# Nanobody designs against Ruminococcus thioredoxin

The target is thioredoxin from Ruminococcus.

Target sequence: MAVKHLTKENFAQELQVPGKHAVVDFYADWCGPCQGMKPILEELSEECPEVAFYKVNVDEQQALAVQFGISSIPTFCFFDGGALVQTVIGAQPKAQLVRVMEGCWMG

Starting nanobody, numbered sequentially along the chain: QVQLQESGGGLVEAGGSLRLSCLGSGLDFRLIDVGWFRQAPGKEREFVASISGSKGRTNYADSVKGRFTISRDNAKNTVYLQMSSLKPEDTAVYYCAGLGEGYRLVWGQGTQVTVSS

Predicted structure:
Amino acid sequence: MAVKHLTKENFAQELQVPGKHAVVDFYADWCGPCQGMKPILEELSEECPEVAFYKVNVDEQQALAVQFGISSIPTFCFFDGGALVQTVIGAQPKAQLVRVMEGCWMG
Amino acid sequence: QVQLQESGGGLVEAGGSLRLSCLGSGLDFRLIDVGWFRQAPGKEREFVASISGSKGRTNYADSVKGRFTISRDNAKNTVYLQMSSLKPEDTAVYYCAGLGEGYRLVWGQGTQVTVSS
Repeated sequence: MAVKHLTKENFAQELQVPGKHAVVDFYADWCGPCQGMKPILEELSEECPEVAFYKVNVDEQQALAVQFGISSIPTFCFFDGGALVQTVIGAQPKAQLVRVMEGCWMG
Repeated sequence: QVQLQESGGGLVEAGGSLRLSCLGSGLDFRLIDVGWFRQAPGKEREFVASISGSKGRTNYADSVKGRFTISRDNAKNTVYLQMSSLKPEDTAVYYCAGLGEGYRLVWGQGTQVTVSS
């Protein structure tokens, strides 16, 4: 289960699915803290197959970044059926991301 | 207050060189990543080059590899983009960006580079 790229073309199709739980990582290639989160997100995608994991490159998808008010990177957005339910700003330990996910729809 | 200011843009003939500067205030470039970007009319902004804060690791877009060099002068809190062998396709507004406190993205206002044939 790989972390999939979102674009302005596929964003709604991927996220606006009833009952779907998704985490979206807004990042940039030049952002060091963002790169440190890559292996963590890949681990979580394998450990939590019931959650869809996505990434948005804010330099390539500027309209999406504006739509969600992204002014800090990395930013993690948590969706339930297409509704944004939680936002976390900045690099996080894996355990903290798990705690946020549990609070959103697994806890 | 964190601010970035670009300078060094202008008109240059194809094959020529320019050096862009990104001066930070309120932001210590030694500890953060800084990137250069460009946006041509009618196109989306694209990545050009970056330099990491901790190790000085550089990355370049394929379209500029071997022609552009990013560097840092920590004493002046300034990041440079040395552009050589310029082509008309390099014409764009060039922006620098950095990560401020709390992972906040900070963008400069941009500097115009025009490469004439």

All structures and binding effects described here come from computational predictions of the complex, not from measurements.

## Design 1: D33N/G35D

Both changes lie in CDR1 of the starting nanobody, the first reference. Binder D33 packs against target W30 and hydrogen-bonds to the backbone of target G32, while binder G35 only grazes W30.

The D33N/G35D substitution is predicted to reduce affinity greatly, and the reference stays. No reliable binding mode emerges. Asparagine may weaken the hydrogen bond, or the new aspartate may crowd the tryptophan, but the two effects cannot be separated.

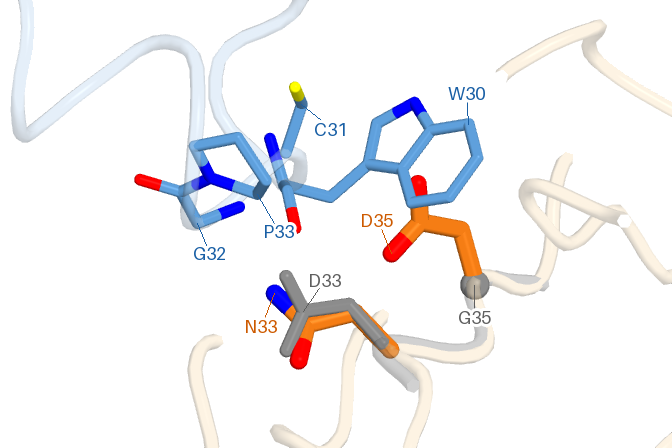
D33N/G35D laid onto the reference pose near target W30, G32 and P33, with old side chains gray, new ones orange and target residues blue. Throughout, dashed lines are the polar contacts of just the one model drawn; the text goes by what most predictions agree on, which may be fewer bonds.

## Design 2: S50G/R104Y/L105F

Binder S50 in CDR2 rests against target W30. In CDR3, R104 brushes target S71 and S72, and L105 packs on target W30 and I73 while forming a backbone hydrogen bond with S71.

Modelled binding deteriorates sharply after S50G/R104Y/L105F, so the reference is kept. The complex is too uncertain to assign contacts. Glycine removes a side chain beside W30 and phenylalanine adds bulk there, and either could disturb the fit.

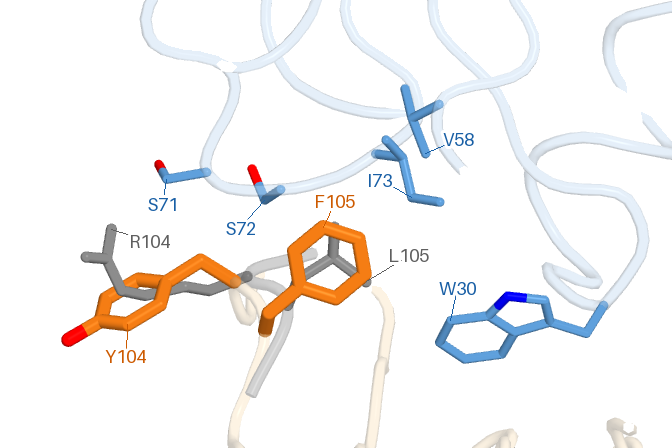
R104Y and L105F near target W30, S71, S72 and I73.

## Design 3: V34L/A97Y/Y103A

Binder V34 in CDR1 lies at the edge of target W30, and A97 in CDR3 packs against it. Y103, also in CDR3, covers target P33, G90 and A91 and forms a backbone hydrogen bond with target I73.

V34L/A97Y/Y103A gives a worse predicted binder and is dropped. It has no dependable placement on the target. Tyrosine may be too large for position 97, and alanine gives up the broad ring at 103, though neither is tested alone.

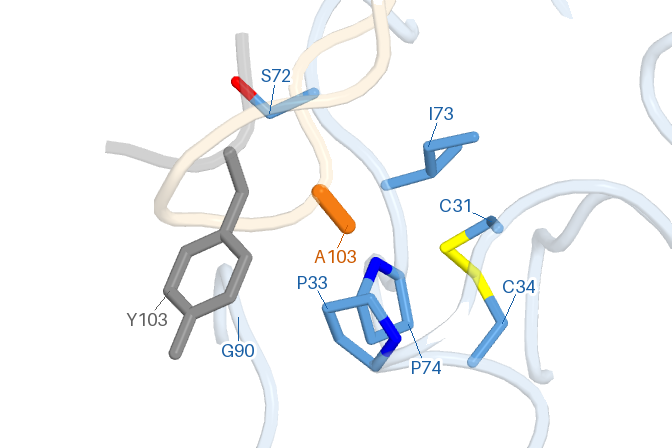
Y103A laid onto the reference pose near target P33, I73 and G90.

## Design 4: G35I/Y103F/R104Q

Binder G35 sits just within reach of target W30. Y103 lies against target P33, G90 and A91, and R104 makes only glancing contact with target S71 and S72.

The G35I/Y103F/R104Q substitution strongly reduces predicted affinity, leaving the reference in place. The model finds no convincing complex. Phenylalanine keeps the aromatic ring, so the branched side chain replacing glycine is a plausible culprit, although the lost hydroxyl or arginine could also matter.

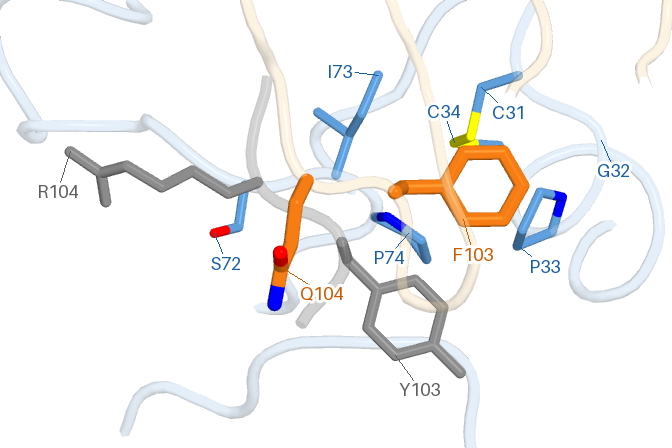
Y103F and R104Q laid onto the reference pose near target P33, S72 and I73.

## Design 5: L99K

Binder L99 in CDR3 packs among target W30, C31, P33 and I73, a largely nonpolar cluster.

Computed binding deteriorates severely after L99K, and the change is discarded. The nanobody no longer settles into a credible pose. This single change points directly to position 99, where lysine probably brings a charge into a hydrophobic patch that cannot compensate for the loss of surrounding water.

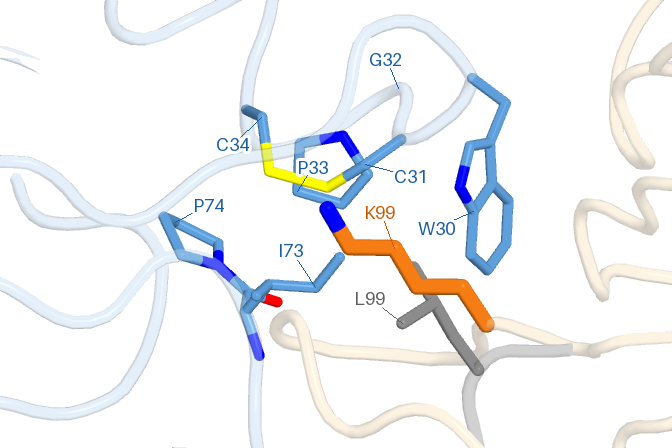
L99K laid onto the reference pose near target W30, C31, P33 and I73.

## Design 6: K55S

Binder K55 in CDR2 has no persistent contact with the target.

K55S gives a better predicted binder and becomes the reference. Serine does not engage the target either, so contacts do not explain the gain. An indirect effect on loop shape or charge is possible.

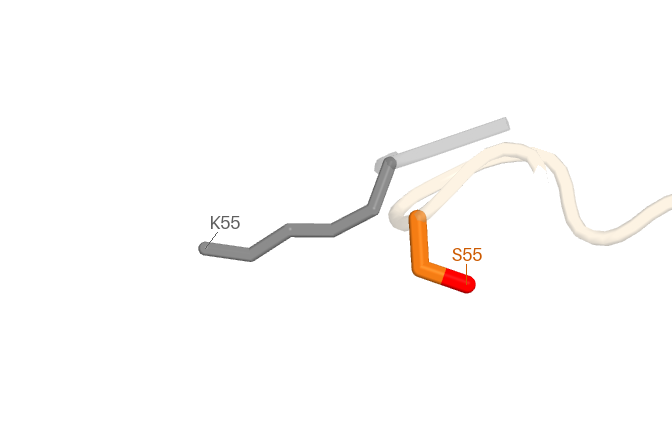
K55S, with no target residue close enough to be drawn.

## Design 7: D33F/S50M

Binder D33 in CDR1 and S50 in CDR2 both lie against target W30, and D33 also hydrogen-bonds to the backbone of target G32.

The D33F/S50M substitution is expected to reduce affinity substantially, and the K55S reference holds. No trustworthy pose is obtained. Phenylalanine cannot replace the aspartate's hydrogen bond, and both new side chains are larger, so crowding may outweigh any benefit of extra hydrophobic surface beside the tryptophan.

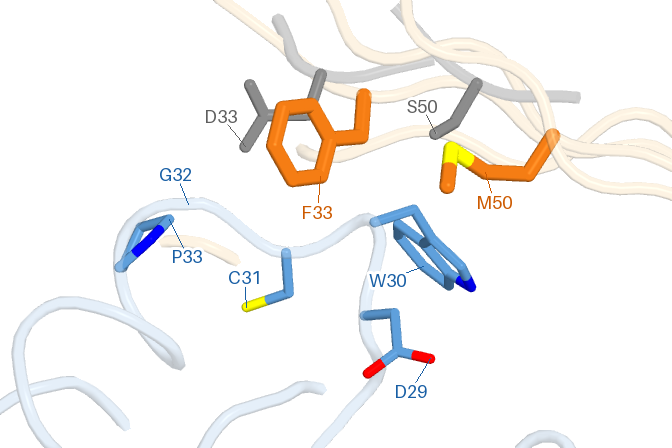
D33F/S50M near target W30, C31 and G32.

## Design 8: L105I

In the current reference, binder L105 in CDR3 packs on target W30, S71 and I73, and its backbone hydrogen-bonds with that of S71.

Predicted binding improves markedly after L105I, which joins K55S in the reference. Isoleucine keeps the same partners and the same hydrogen bond, so no new contact accounts for the gain. It branches closer to the backbone than leucine and favors an extended chain, which may steady the pairing with S71 or fit the surface more snugly.

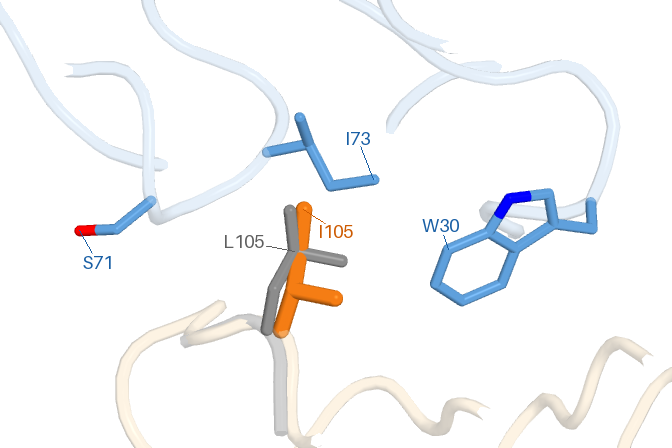
L105I beside target W30, S71 and I73.

## Design 9: F29E/E101S

Neither binder F29 in CDR1 nor E101 in CDR3 touches the target consistently.

F29E/E101S gives a better binder in the model, and both changes are carried forward. The new residues also stay clear of the target, but the interface shifts elsewhere. Binder A97 and L99 pick up packing on target W30, the backbone of binder G102 hydrogen-bonds to target S72, and binder F47 loses its W30 contact. CDR3 may be seated differently, though the credit cannot go to either change alone.

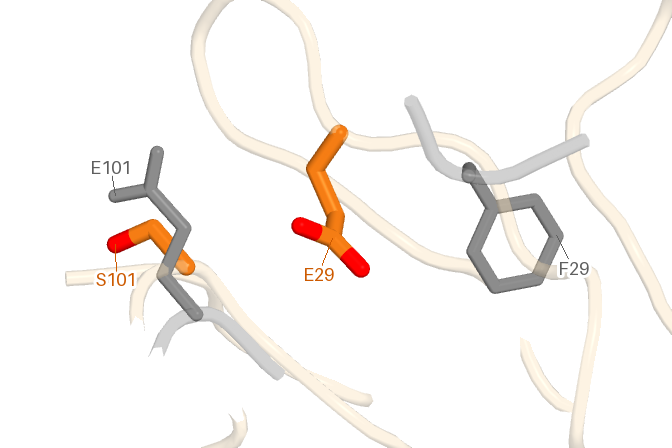
F29E/E101S with the earlier binder laid onto the new pose and no target residue near enough to be drawn.

## Design 10: I105L

This change restores leucine in CDR3, where binder I105 packs on target W30, S71 and I73 and shares a backbone hydrogen bond with S71.

The I105L substitution greatly reduces computed affinity, so isoleucine stays. Leucine retains the W30 contact and the hydrogen bond but no longer packs on S71 or I73. Binder L99 loses target W30 and binder G102 loses its bond to target S72, while framework R45 gains packing on target Q62. Together with design 8, this suggests that side-chain shape at 105 helps position CDR3.

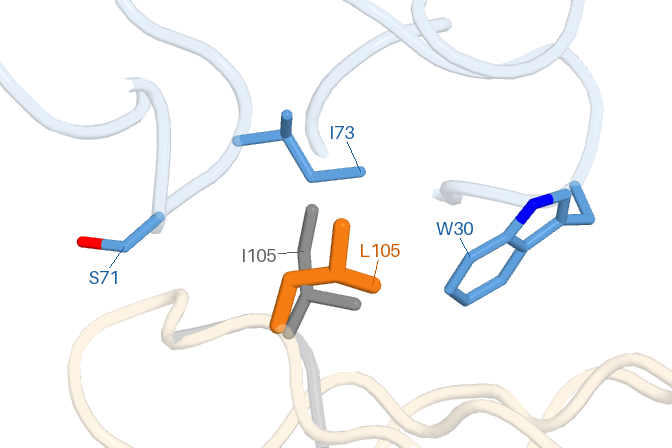
I105L beside target W30, S71 and I73.

## Design 11: D28T/R30K

Binder D28 and R30 are CDR1 residues with no lasting target contact.

Modelled binding remains comparable after D28T/R30K, and the reference is unchanged. Threonine and lysine likewise stay off the target, consistent with these positions tolerating polar replacements.

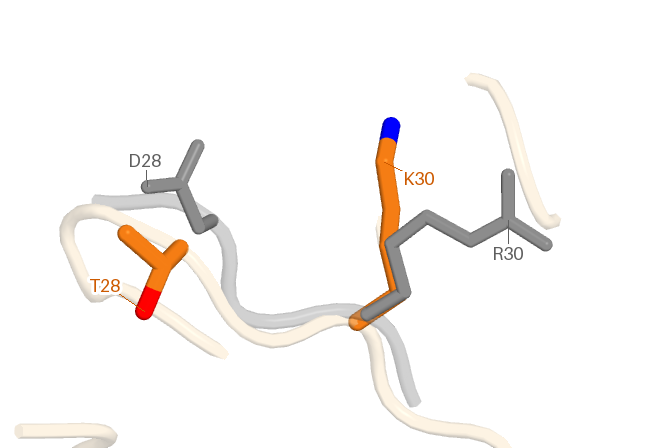
D28T/R30K, with no target residue within drawing range.

## Design 12: G35A/Y103L

Binder G35 in CDR1 skims target W30. Y103 in CDR3 now packs on target P33, I73, G90 and A91, alongside its backbone hydrogen bond with I73.

G35A/Y103L gives a much worse predicted binder and is set aside. Alanine packs on W30. Leucine keeps P33 and the hydrogen bond but loses packing on I73, G90 and A91, and the bond from binder G102 to target S72 disappears. Leucine seems unable to span the surface the ring covers, although the added methyl at 35 may also be costly.

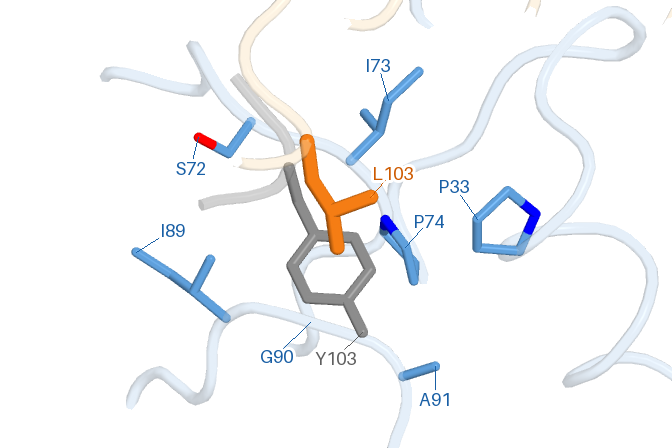
Y103L near target P33, I73, G90 and A91.

## Design 13: R30K/L31I/G53L

Binder R30 and L31 in CDR1 and G53 in CDR2 all lack stable contact with the target.

The R30K/L31I/G53L substitution enhances predicted affinity, and all three changes enter the reference. None of the new residues binds the target directly. However, binder I32 now packs on target P33 and F47 returns to target W30, while binder G102 loses its bond to target S72. A small rearrangement of the loops may be responsible. R30K was part of a neutral pair in design 11, which hints at the other changes without isolating either.

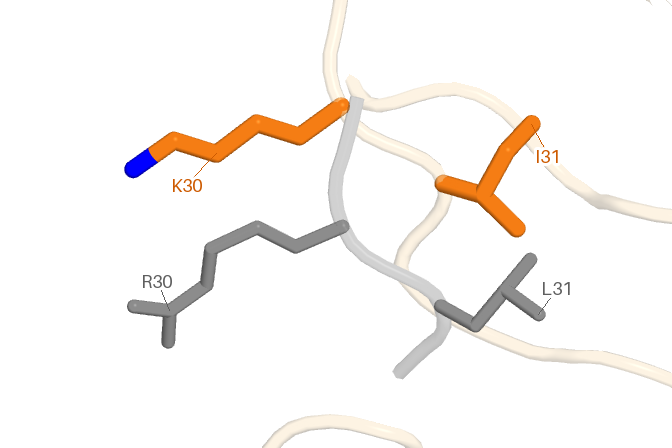
R30K and L31I, with no target residue close enough to be shown.

## Design 14: E29Y/S55D/I105L

Binder E29 in CDR1 and S55 in CDR2 make no regular target contact. I105 in CDR3 packs on target W30, S71 and I73 and pairs with the S71 backbone.

Expected binding deteriorates steeply after E29Y/S55D/I105L, and the reference stands. Y29 and D55 remain off the target, and leucine this time keeps all of isoleucine's partners. Elsewhere, binder D33 loses packing on target C31 and binder L99 loses target I73. Designs 8 and 10 make I105L the likeliest cause, perhaps through its effect on neighboring residues, though the other changes may contribute.

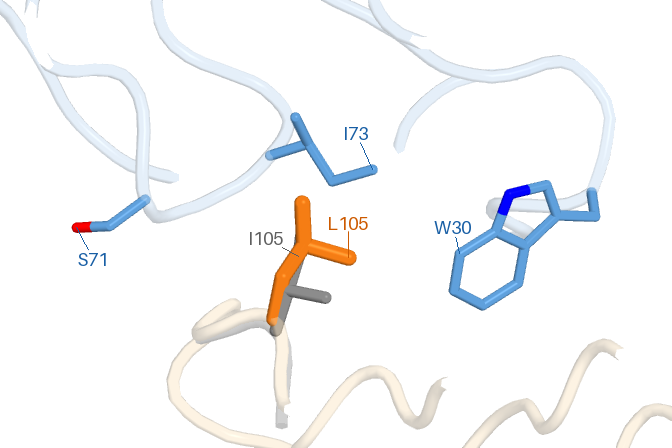
I105L near target W30, S71 and I73.

## Design 15: R57K

Binder R57 in CDR2 has no sustained contact with the target.

R57K brings essentially no change in predicted binding and is not adopted. Lysine preserves the positive charge and also stays away from the target. Binder D33 loses its packing on target C31, apparently at little cost.

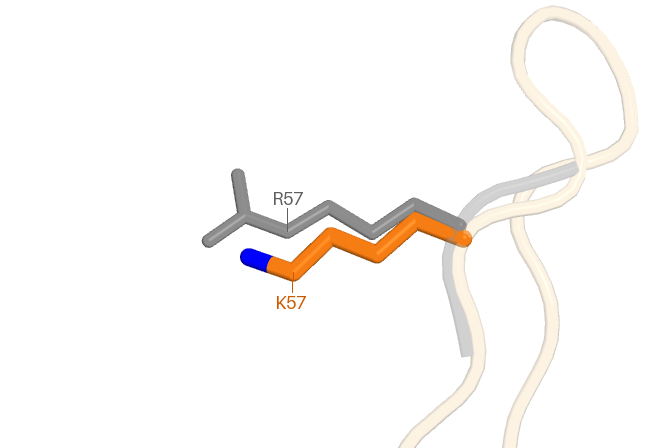
R57K, with no target residue near enough to be shown.

## Design 16: G35E

Binder G35 in CDR1 has no side chain and makes only marginal contact with target W30.

The G35E substitution is predicted to reduce affinity drastically, so glycine stays. The model cannot place the nanobody with confidence. Aspartate, isoleucine and alanine at this position also appear in much poorer designs, though always with other changes. Since these residues differ so much in polarity, the simplest inference is that glycine leaves space the tryptophan needs.

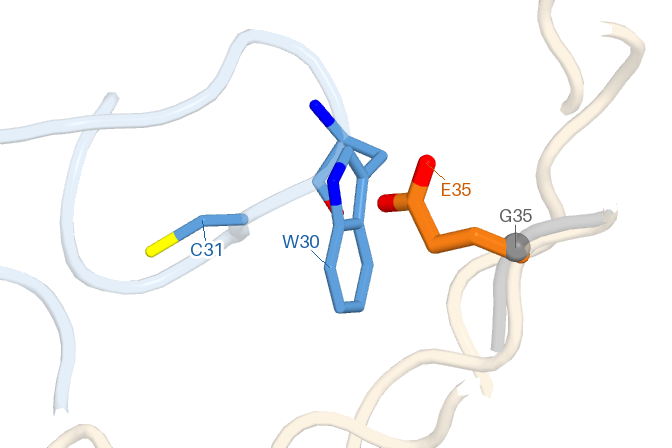
G35E laid onto the reference pose near target W30 and C31.

## Design 17: D33G/N59D

Binder D33 in CDR1 packs on target W30 and C31 and hydrogen-bonds to the target G32 backbone. Binder N59 in CDR2 lightly touches target D29.

Computed binding deteriorates heavily after D33G/N59D, and the reference is retained. No well-defined complex is predicted. Glycine removes the side chain that engages the target, and the new aspartate at 59 may repel target D29. Either could explain the loss.

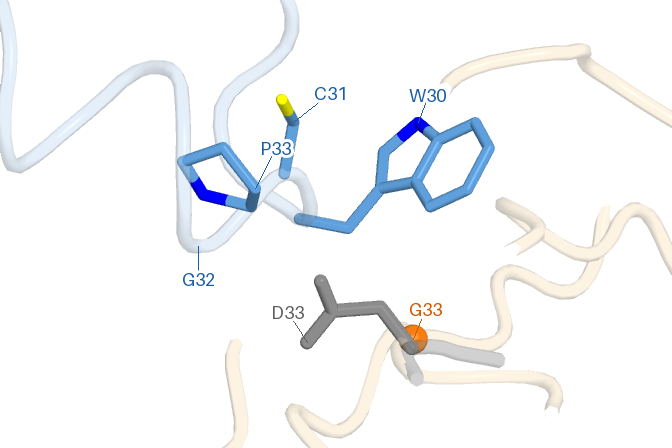
D33G near target W30, C31 and G32.

## The resulting nanobody

The best design overall is design 13, which carries F29E/R30K/L31I/G53L/K55S/E101S/L105I. It has a confidently modelled interface and is predicted to bind far better than the starting nanobody. Among its changed residues, only I105 contacts the target directly.

Final sequence: QVQLQESGGGLVEAGGSLRLSCLGSGLDEKIIDVGWFRQAPGKEREFVASISLSSGRTNYADSVKGRFTISRDNAKNTVYLQMSSLKPEDTAVYYCAGLGSGYRIVWGQGTQVTVSS

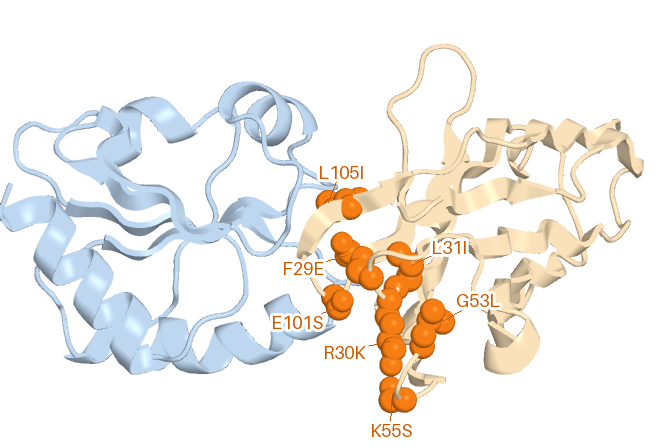
The whole final complex, with the target pale blue, the binder pale orange and side chains that differ from the start as orange spheres.

## What this target wants from a binder

The predictions favor a close-fitting pocket around target W30, which adjoins thioredoxin's redox-active CGPC motif. Binder D33, F37, F47, S50, A97, L99 and I105 surround this tryptophan. At the margins, binder I32 packs on target P33, F37 reaches target D59, and R45 forms a hydrogen bond involving backbone with target Q62.

The clearest preferences come from single changes. Position 105 favors isoleucine over leucine, packed against target W30, S71 and I73. Position 99 favors hydrophobic leucine over lysine, and position 35 favors glycine, probably because there is little room. Combined changes suggest keeping aspartate at 33 for the target G32 backbone, small residues at 50 and 97, and tyrosine at 103 across target P33, I73, G90 and A91. Backbone hydrogen bonds from binder 103 to target I73 and from binder 105 to target S71 persist in the best design.

The predictions disfavor added charge or bulk in the pocket around W30 and a smaller side chain at 103. Loop positions away from the target are more forgiving and yield several predicted gains, apparently by indirect means.